A binder at this site faces a mixed chemical problem: it must cover nonpolar side chains on helices and strands without burying nearby charges or backbone polar groups unpaired. The target is a NIPSNAP domain-containing protein from Sinomonas, possibly just one domain of it, and the binder is a nanobody. All structures and binding effects here are computed, and only experiments could confirm them.

Target sequence: MYRLRAVCIVQYGKFREFAGLAKRISDVCEAKGWAKPRLLVPTAGANNEAVLEFEYPDLATLEAENRSQMTDPEFMGPYRESAAYIYPQTARTEIYEDAFDIA

Starting nanobody: QVQLVESGGGLVQAGGSLRLSCAASGRTDNIYAMGWFRQAQGKEREFVATIRWNDGSTYYTNSVKGRFTISRDDATNTVYLQMNSLKPEDTAIYYCAASEFFMAVFLRYSEEYFYWGQGTQVTVSS

Modelled complex:
Amino acid sequence: MYRLRAVCIVQYGKFREFAGLAKRISDVCEAKGWAKPRLLVPTAGANNEAVLEFEYPDLATLEAENRSQMTDPEFMGPYRESAAYIYPQTARTEIYEDAFDIA
Amino acid sequence: QVQLVESGGGLVQAGGSLRLSCAASGRTDNIYAMGWFRQAQGKEREFVATIRWNDGSTYYTNSVKGRFTISRDDATNTVYLQMNSLKPEDTAIYYCAASEFFMAVFLRYSEEYFYWGQGTQVTVSS
Repeated sequence: MYRLRAVCIVQYGKFREFAGLAKRISDVCEAKGWAKPRLLVPTAGANNEAVLEFEYPDLATLEAENRSQMTDPEFMGPYRESAAYIYPQTARTEIYEDAFDIA
Repeated sequence: QVQLVESGGGLVQAGGSLRLSCAASGRTDNIYAMGWFRQAQGKEREFVATIRWNDGSTYYTNSVKGRFTISRDDATNTVYLQMNSLKPEDTAIYYCAASEFFMAVFLRYSEEYFYWGQGTQVTVSS
């Protein structure tokens, strides 16, 4: 299982607007048959941090959907709009693979 | 909106060096990565090098590793491509490109870059 995390800091007082755009992205993903993101916020951690997390069975699926999303105006529209509600310099994307159980 | 202006192209003999510059202006606070693509006559545009703005990580296509170096100047929002040991196969139009989207995870695909310069010609003669 692979996890793509789009991480950013949301501007103070703008979380509702950001979450609305995250919902629009989720709806587009569902309609197109792409992985739907989860919106995560810290229970303890950095104030105003938000994470959109996507799950994929393999890197090939991640790459194919990511590339399709970058050329899709229904996906890219709300994604570009989110820049007005975040601090763009804080934005990053990370890819994780689930490790074996260490318990 | 971001505008990109390249400079530094020209004619050079094989084994020589050139330094390309790309200055970004406009709404540059959204830039996540800046880099270089090139297009030889009759070929598809291909990735050359990029630098991620927040941490300075660099990525190169294999054919230029060890010969080309990408660098940046944060104060002027400028990226540079130092091209050493130039070969005739490096002849191309070189395009500066910038991405403002942090879901640009691979940074080597042209669709991850939304702003493009007009290009600068590099010609390497034998």

Numbering runs sequentially along each chain rather than following an antibody scheme. The nanobody binds mainly through its CDR3 loop in the starting model. Its Phe101, Phe102, Met103 and Val105 cover nonpolar parts of the target, including Ala6, Phe54, Tyr79 and Ile95, while its Glu111 pairs with the target's Arg67. Each variant edits the working design, the best one up to that point, and is compared with it.

What does D29S/N54S/E112F do?

Result: It is predicted to impair binding, and the starting nanobody remains the working design. Asp29 in CDR1, Asn54 in CDR2 and Glu112 in CDR3 only graze the target, near its Pro88, Ala91 and Asn66, respectively. The variant cannot be placed reliably, and the old contacts do not reveal which edit is responsible.

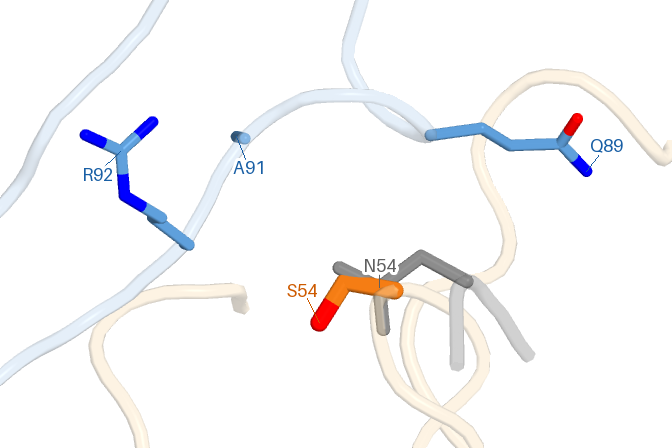
N54S beside target Gln89, Ala91 and Arg92, with the old side chain gray, the new one orange and target residues blue. In every panel, a dashed line is a polar contact in that particular model; the discussion ignores those that don't recur across predictions.

How does F102Y/E111Q fare?

Result: The pair is predicted to be damaging and is dropped. The binder's Phe102 sits among target Ala6, Cys8, Tyr79 and Ile86, where an added hydroxyl may lack a partner. Glutamine at 111 gives up the charge that pairs with target Arg67. With no reliable binding pose, either could be the cause.

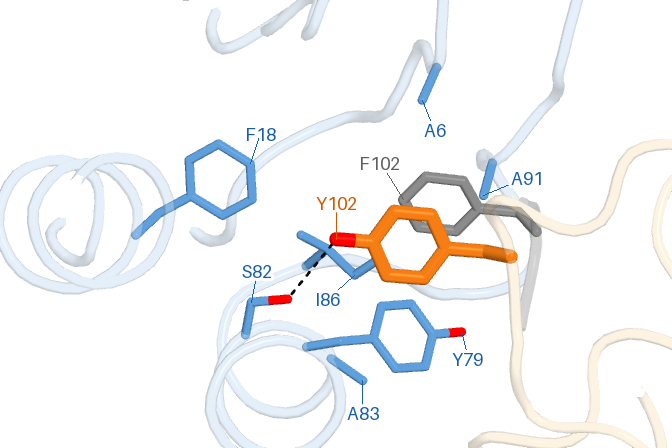
F102Y among target residues including Ala6, Tyr79, Ile86 and Ala91.

What follows from F102H/E112F?

Result: This variant is predicted to impair binding severely and is discarded. Histidine brings polar nitrogens to Phe102's largely nonpolar surroundings, while phenylalanine adds bulk near target Asn66. Both are plausible liabilities, but the binding pose is uncertain and their effects cannot be separated.

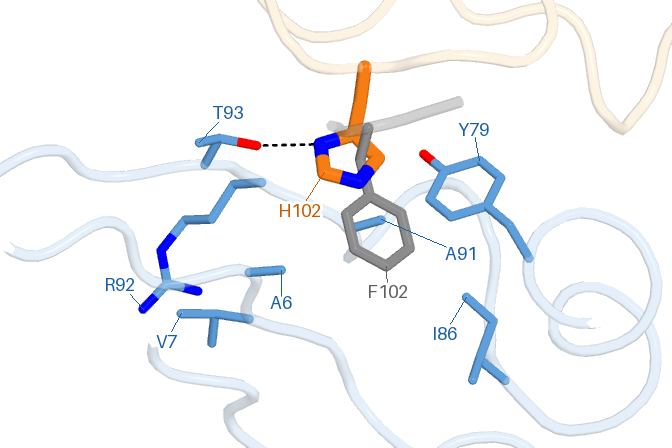
F102H with target Ala6, Tyr79, Ile86, Ala91 and Arg92.

What is the effect of Y32F/E100G/Y109R?

Result: Predicted binding is impaired, so the working design stands. The binder's Tyr32 and Glu100 touch the target only lightly, but Tyr109 hydrogen-bonds to target Glu63 and lies against Arg67. An arginine there might repel Arg67, and glycine might loosen CDR3, though no dependable pose emerges to support either idea.

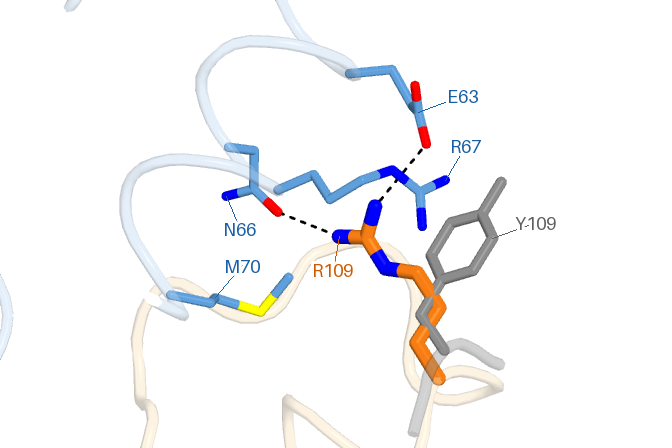
Y109R near target Glu63, Asn66, Arg67 and Met70.

What happens with E100R alone?

Result: The edit is predicted to be damaging and is not kept. The binder's Glu100 lies just within reach of target Arg80. Reversing its charge brings two positive groups together, which may explain why the variant finds no convincing pose.

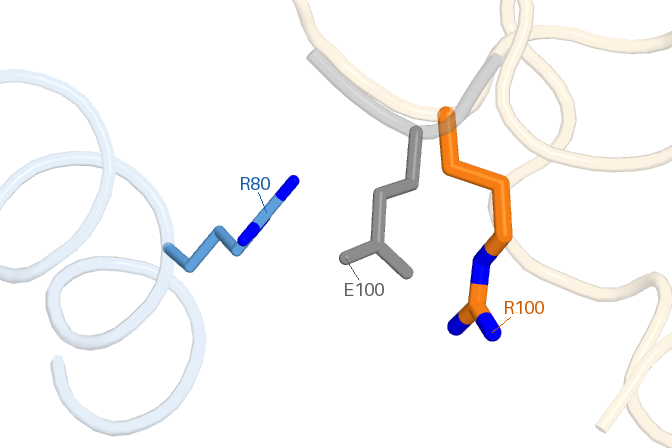
E100R beside target Arg80.

How does the interface respond to F102I?

Result: The edit is predicted to be tolerated, with no gain to carry forward. Isoleucine keeps contact with target Ala6, Tyr79 and Ala91 and the backbone hydrogen bond to Thr93, but loses Cys8, Ile86, Arg92 and the bond to Tyr79. New contacts elsewhere, including a salt bridge from binder Arg108 to target Glu63, may compensate. An aromatic ring appears optional here.

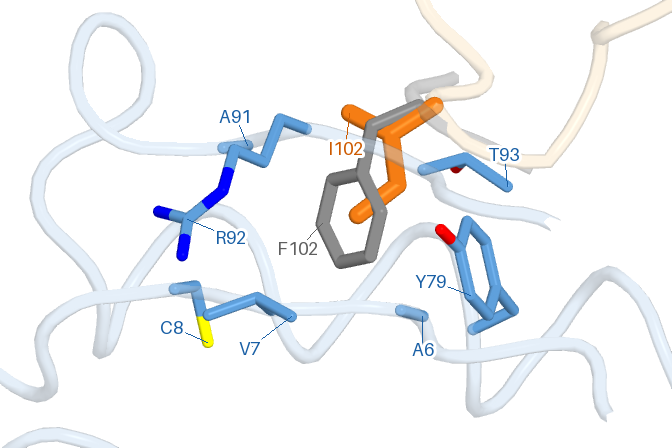
F102I among target Ala6, Cys8, Tyr79, Ala91 and Thr93.

What comes of Y32R/Y109H/F114L?

Result: Together they are predicted to impair binding and are set aside. Three aromatic binder residues change: Tyr32 near target Arg92, Tyr109 against Glu63 and Arg67, and Phe114 against Met76. Charge repulsion at 32 or reduced packing at the others could contribute, but the variant's placement is too uncertain to tell.

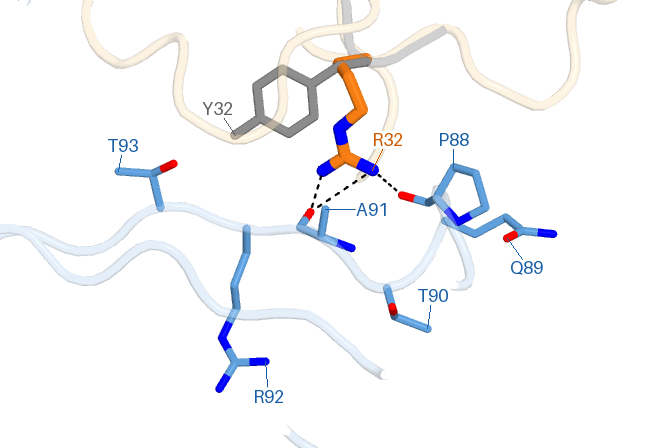
Y32R beside the target stretch from Pro88 to Thr93.

Does D29Q change anything?

Result: It is predicted to be neutral, and the working design is unchanged. The binder's Asp29 only brushes target Pro88 and Gln89, and glutamine makes no lasting contact. The negative charge seems dispensable at this edge.

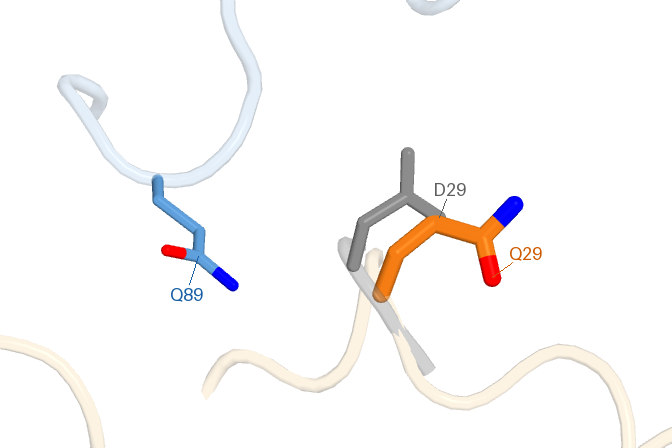
D29Q near target Gln89.

Where does F101W/F102I/E111D lead?

Result: The combination is predicted to be tolerated but is not adopted. The binder's Trp101 keeps target Met76 and Tyr79, gives up Arg80, reaches Gln69, Met70 and Phe75, and hydrogen-bonds to Asn66. Ile102 covers less than phenylalanine but retains both backbone hydrogen bonds, while Asp111 preserves the salt bridge to target Arg67. Keeping each position's chemical character may be what makes these edits acceptable.

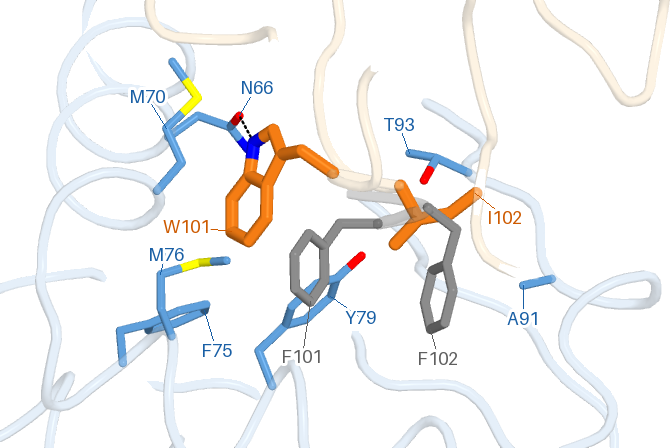
F101W and F102I with target Asn66, Met70, Phe75, Met76, Tyr79, Ala91 and Thr93.

What does E112I do on its own?

Result: It is predicted to impair binding and is dropped. The binder's Glu112 makes only glancing contact with target Asn66, and the variant has no trustworthy pose. A bulky, branched side chain may fit poorly or disturb the loop, but the contacts do not settle this.

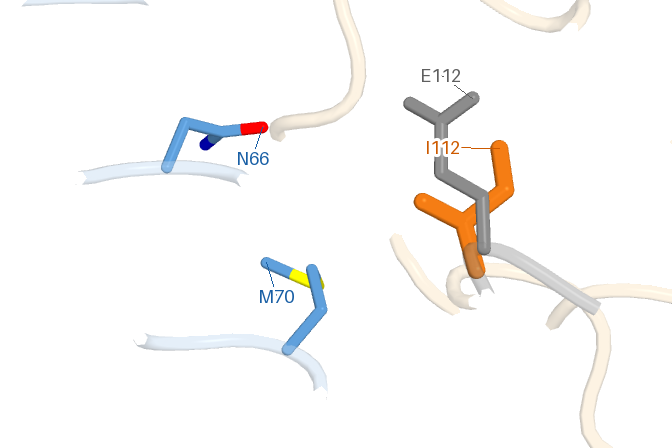
E112I near target Asn66 and Met70, with the variant laid onto the earlier design's pose.

And E111I, at the neighboring position?

Result: This edit is predicted to be damaging, so glutamate stays. The binder's Glu111 forms a salt bridge with target Arg67 and rests against Thr71. Isoleucine cannot pair with that charge, a likely reason the model no longer places the binder with confidence.

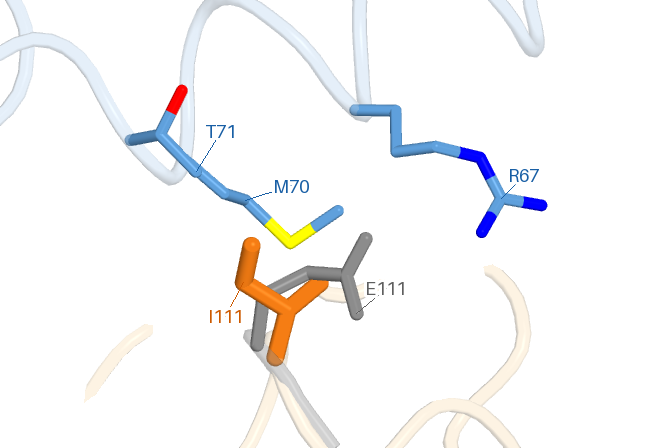
E111I beside target Arg67, Met70 and Thr71.

How is D29P received?

Result: Proline is predicted to be tolerated, without displacing the working design. It loses Asp29's faint contact with target Pro88 and Gln89, while binder Arg108 gains a salt bridge to target Glu63. Position 29 apparently accepts even a constrained backbone.

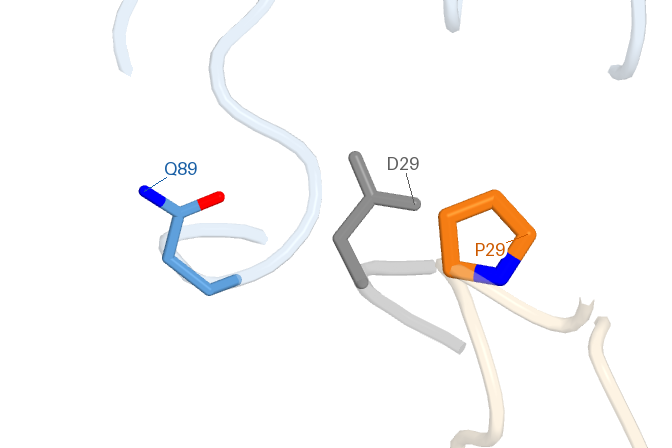
D29P near target Gln89.

What does E100D/F106R bring?

Result: The pair is predicted to improve binding greatly and becomes the working design. Where Glu100 hardly reached target Arg80, the shorter Asp100 forms a salt bridge with it and a backbone hydrogen bond to Tyr79. Arg106 gives up phenylalanine's contact with target Leu62 but pairs with Glu63.

The binder's Val105 now touches target Leu62 and makes a backbone hydrogen bond to Asn66, while its Tyr109 lets go of Glu63. Better charge matching plausibly explains the gain, though neither edit is tested alone.

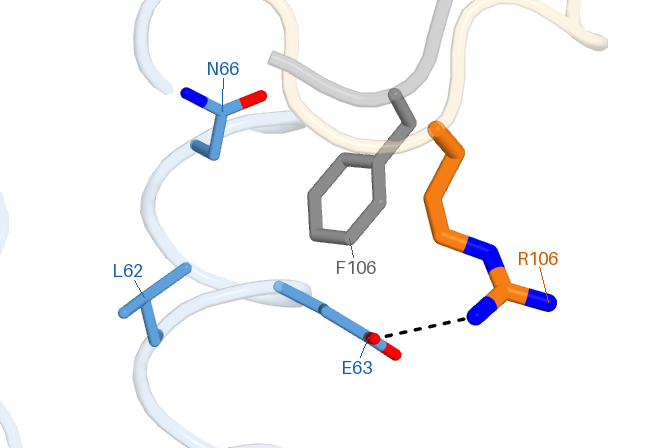
F106R with target Leu62, Glu63 and Asn66.

What happens when D29V/N30Y/F114Y is added?

Result: It is predicted to be advantageous, and all three edits are carried forward. Val29 makes no steady contact, but Tyr30 lies against target Pro88 and Gln89, where asparagine only skimmed Pro88. Tyr114 trades phenylalanine's contact with target Arg80 for Met76 and hydrogen-bonds to the backbone of Met70. Either tyrosine could account for the gain.

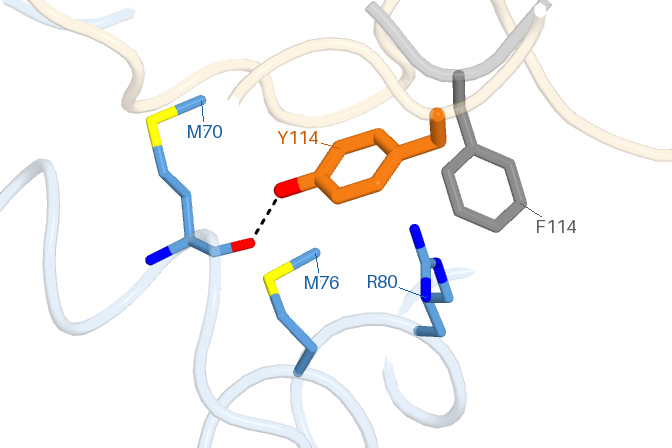
F114Y with target Met70, Met76 and Arg80.

What is the effect of E112A?

Result: The edit is predicted to improve binding and joins the working design. Alanine touches target Met70, as glutamate does by this stage, and binder Glu111 now reaches Met70 too. Since isoleucine fared worse in the starting design, the benefit probably depends on small size and not simply on removing a charge.

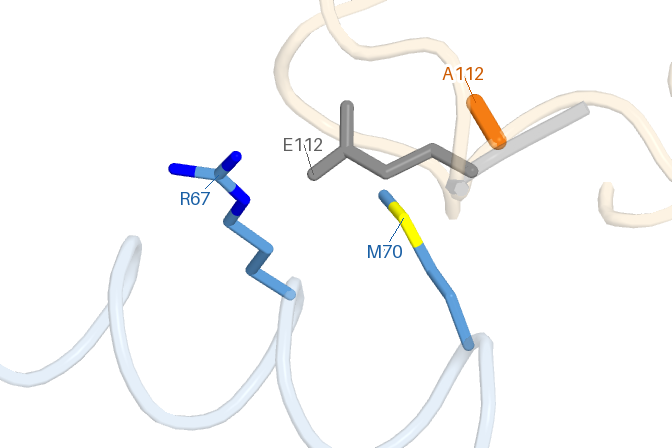
E112A near target Arg67 and Met70.

How does Y30F/R106Q compare?

Result: The pair is predicted to be tolerated, and the working design is retained. Phe30 covers target Ala83 and Pro88 just as tyrosine does, suggesting that the ring matters more than the hydroxyl. Gln106 lies against target Glu63, as does Arg106, which shows no salt bridge in the current model. A positive charge there seems inessential.

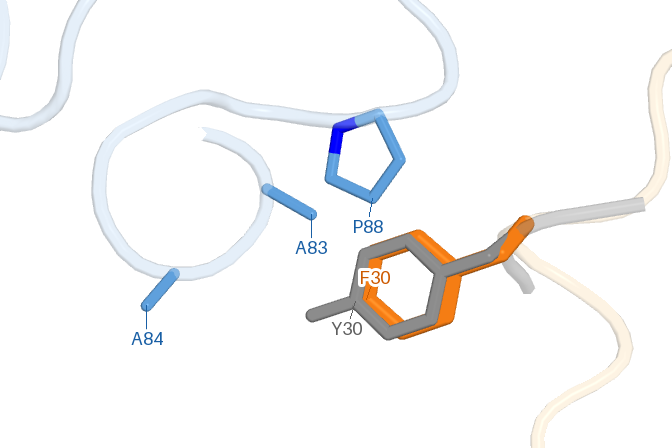
Y30F beside target Ala83, Ala84 and Pro88.

What does F102M/A104N/E111W do?

Result: It is predicted to be highly damaging and is discarded. Met102 reproduces phenylalanine's contacts, and Asn104, like alanine, stays at the fringe of target Asn66 and Met70. Trp111 touches target Glu63 and Arg67 but cannot form the salt bridge. Hydrogen bonds from binder Tyr32 to target Pro88 and from binder Met103 to target Asn66 also disappear. Losing the charge at 111 is the leading suspect, given E111I, but is not isolated here.

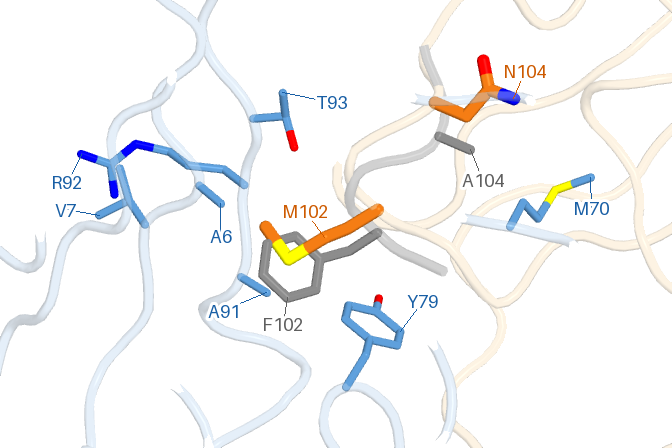
F102M and A104N with target residues including Ala6, Met70, Tyr79 and Thr93.

What follows from D100F?

Result: Predicted binding is sharply impaired, so aspartate stays. The binder's Asp100 pairs with target Arg80 and makes a backbone hydrogen bond to Tyr79. Phenylalanine removes the charge and adds bulk, and no reliable pose remains. Together with E100R, this suggests that the position favors an acid.

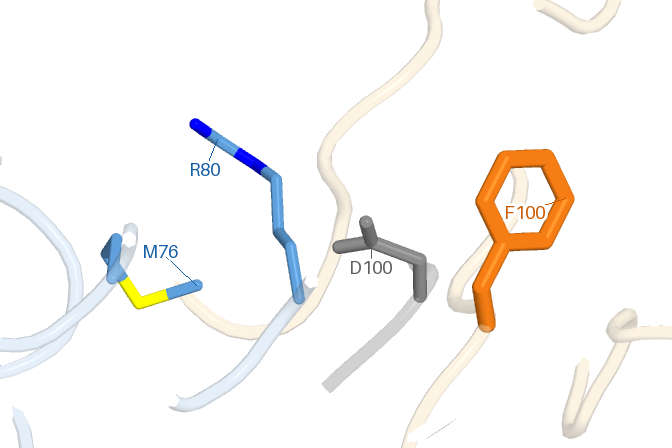
D100F near target Met76 and Arg80.

How does F101V fare?

Result: It is predicted to impair binding greatly and is not kept. Valine still touches target Met70, Met76 and Tyr79 but no longer reaches Phe75. The binder's Met103 picks up target Phe75 and Tyr79 while leaving Phe54. Valine probably underfills a space that suits phenylalanine or tryptophan.

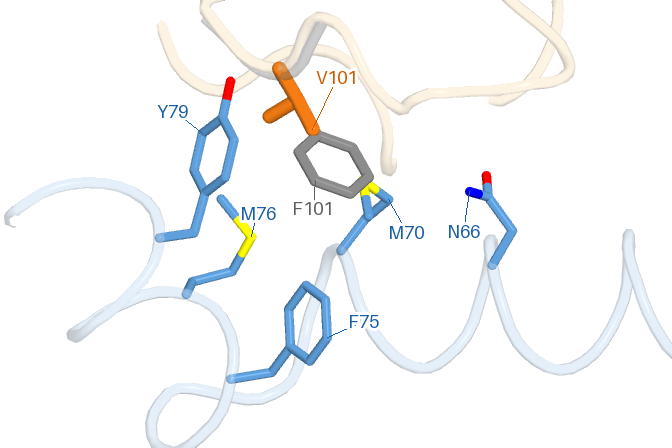
F101V among target Asn66, Met70, Phe75, Met76 and Tyr79.

The best design overall carries D29V/N30Y/E100D/F106R/E112A/F114Y. It is predicted to bind far better than the starting nanobody, with a confidently modelled interface.

Final nanobody: QVQLVESGGGLVQAGGSLRLSCAASGRTVYIYAMGWFRQAQGKEREFVATIRWNDGSTYYTNSVKGRFTISRDDATNTVYLQMNSLKPEDTAIYYCAASDFFMAVRLRYSEAYYYWGQGTQVTVSS

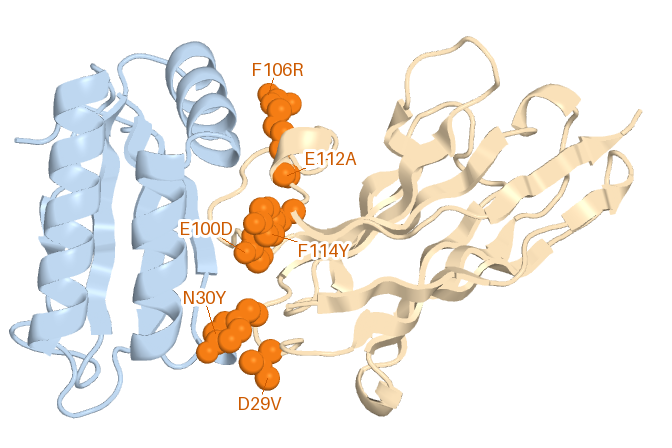
The whole final complex, with the target pale blue, the binder pale orange and side chains that differ from the start as orange spheres.

The predictions favor a nonpolar CDR3 core flanked by acids. Binder position 101 wants a large aromatic against target Met70, Phe75, Met76 and Tyr79, while 102 accepts phenylalanine or isoleucine near target Ala6 and Ala91. The binder's Met103 and Val105, never edited, complete the core, and backbone hydrogen bonds tie the loop to target Asn66, Tyr79 and Thr93. On either side, the models favor aspartate at 100 facing target Arg80 and an acid at 111 facing target Arg67.

At the edges, the favored binder has alanine at 112, an aromatic at 30 over target Pro88, and arginine or glutamine at 106 beside target Glu63, although the last two preferences rest on combined edits. Tyr114 belongs to an improved variant too, but in the final model it rests against target Arg80 without its earlier hydrogen bond. Position 29 is permissive. The predictions argue against losing either flanking acid, shrinking 101 or placing a bulky nonpolar residue at 112, and, less certainly, against polar rings at 102.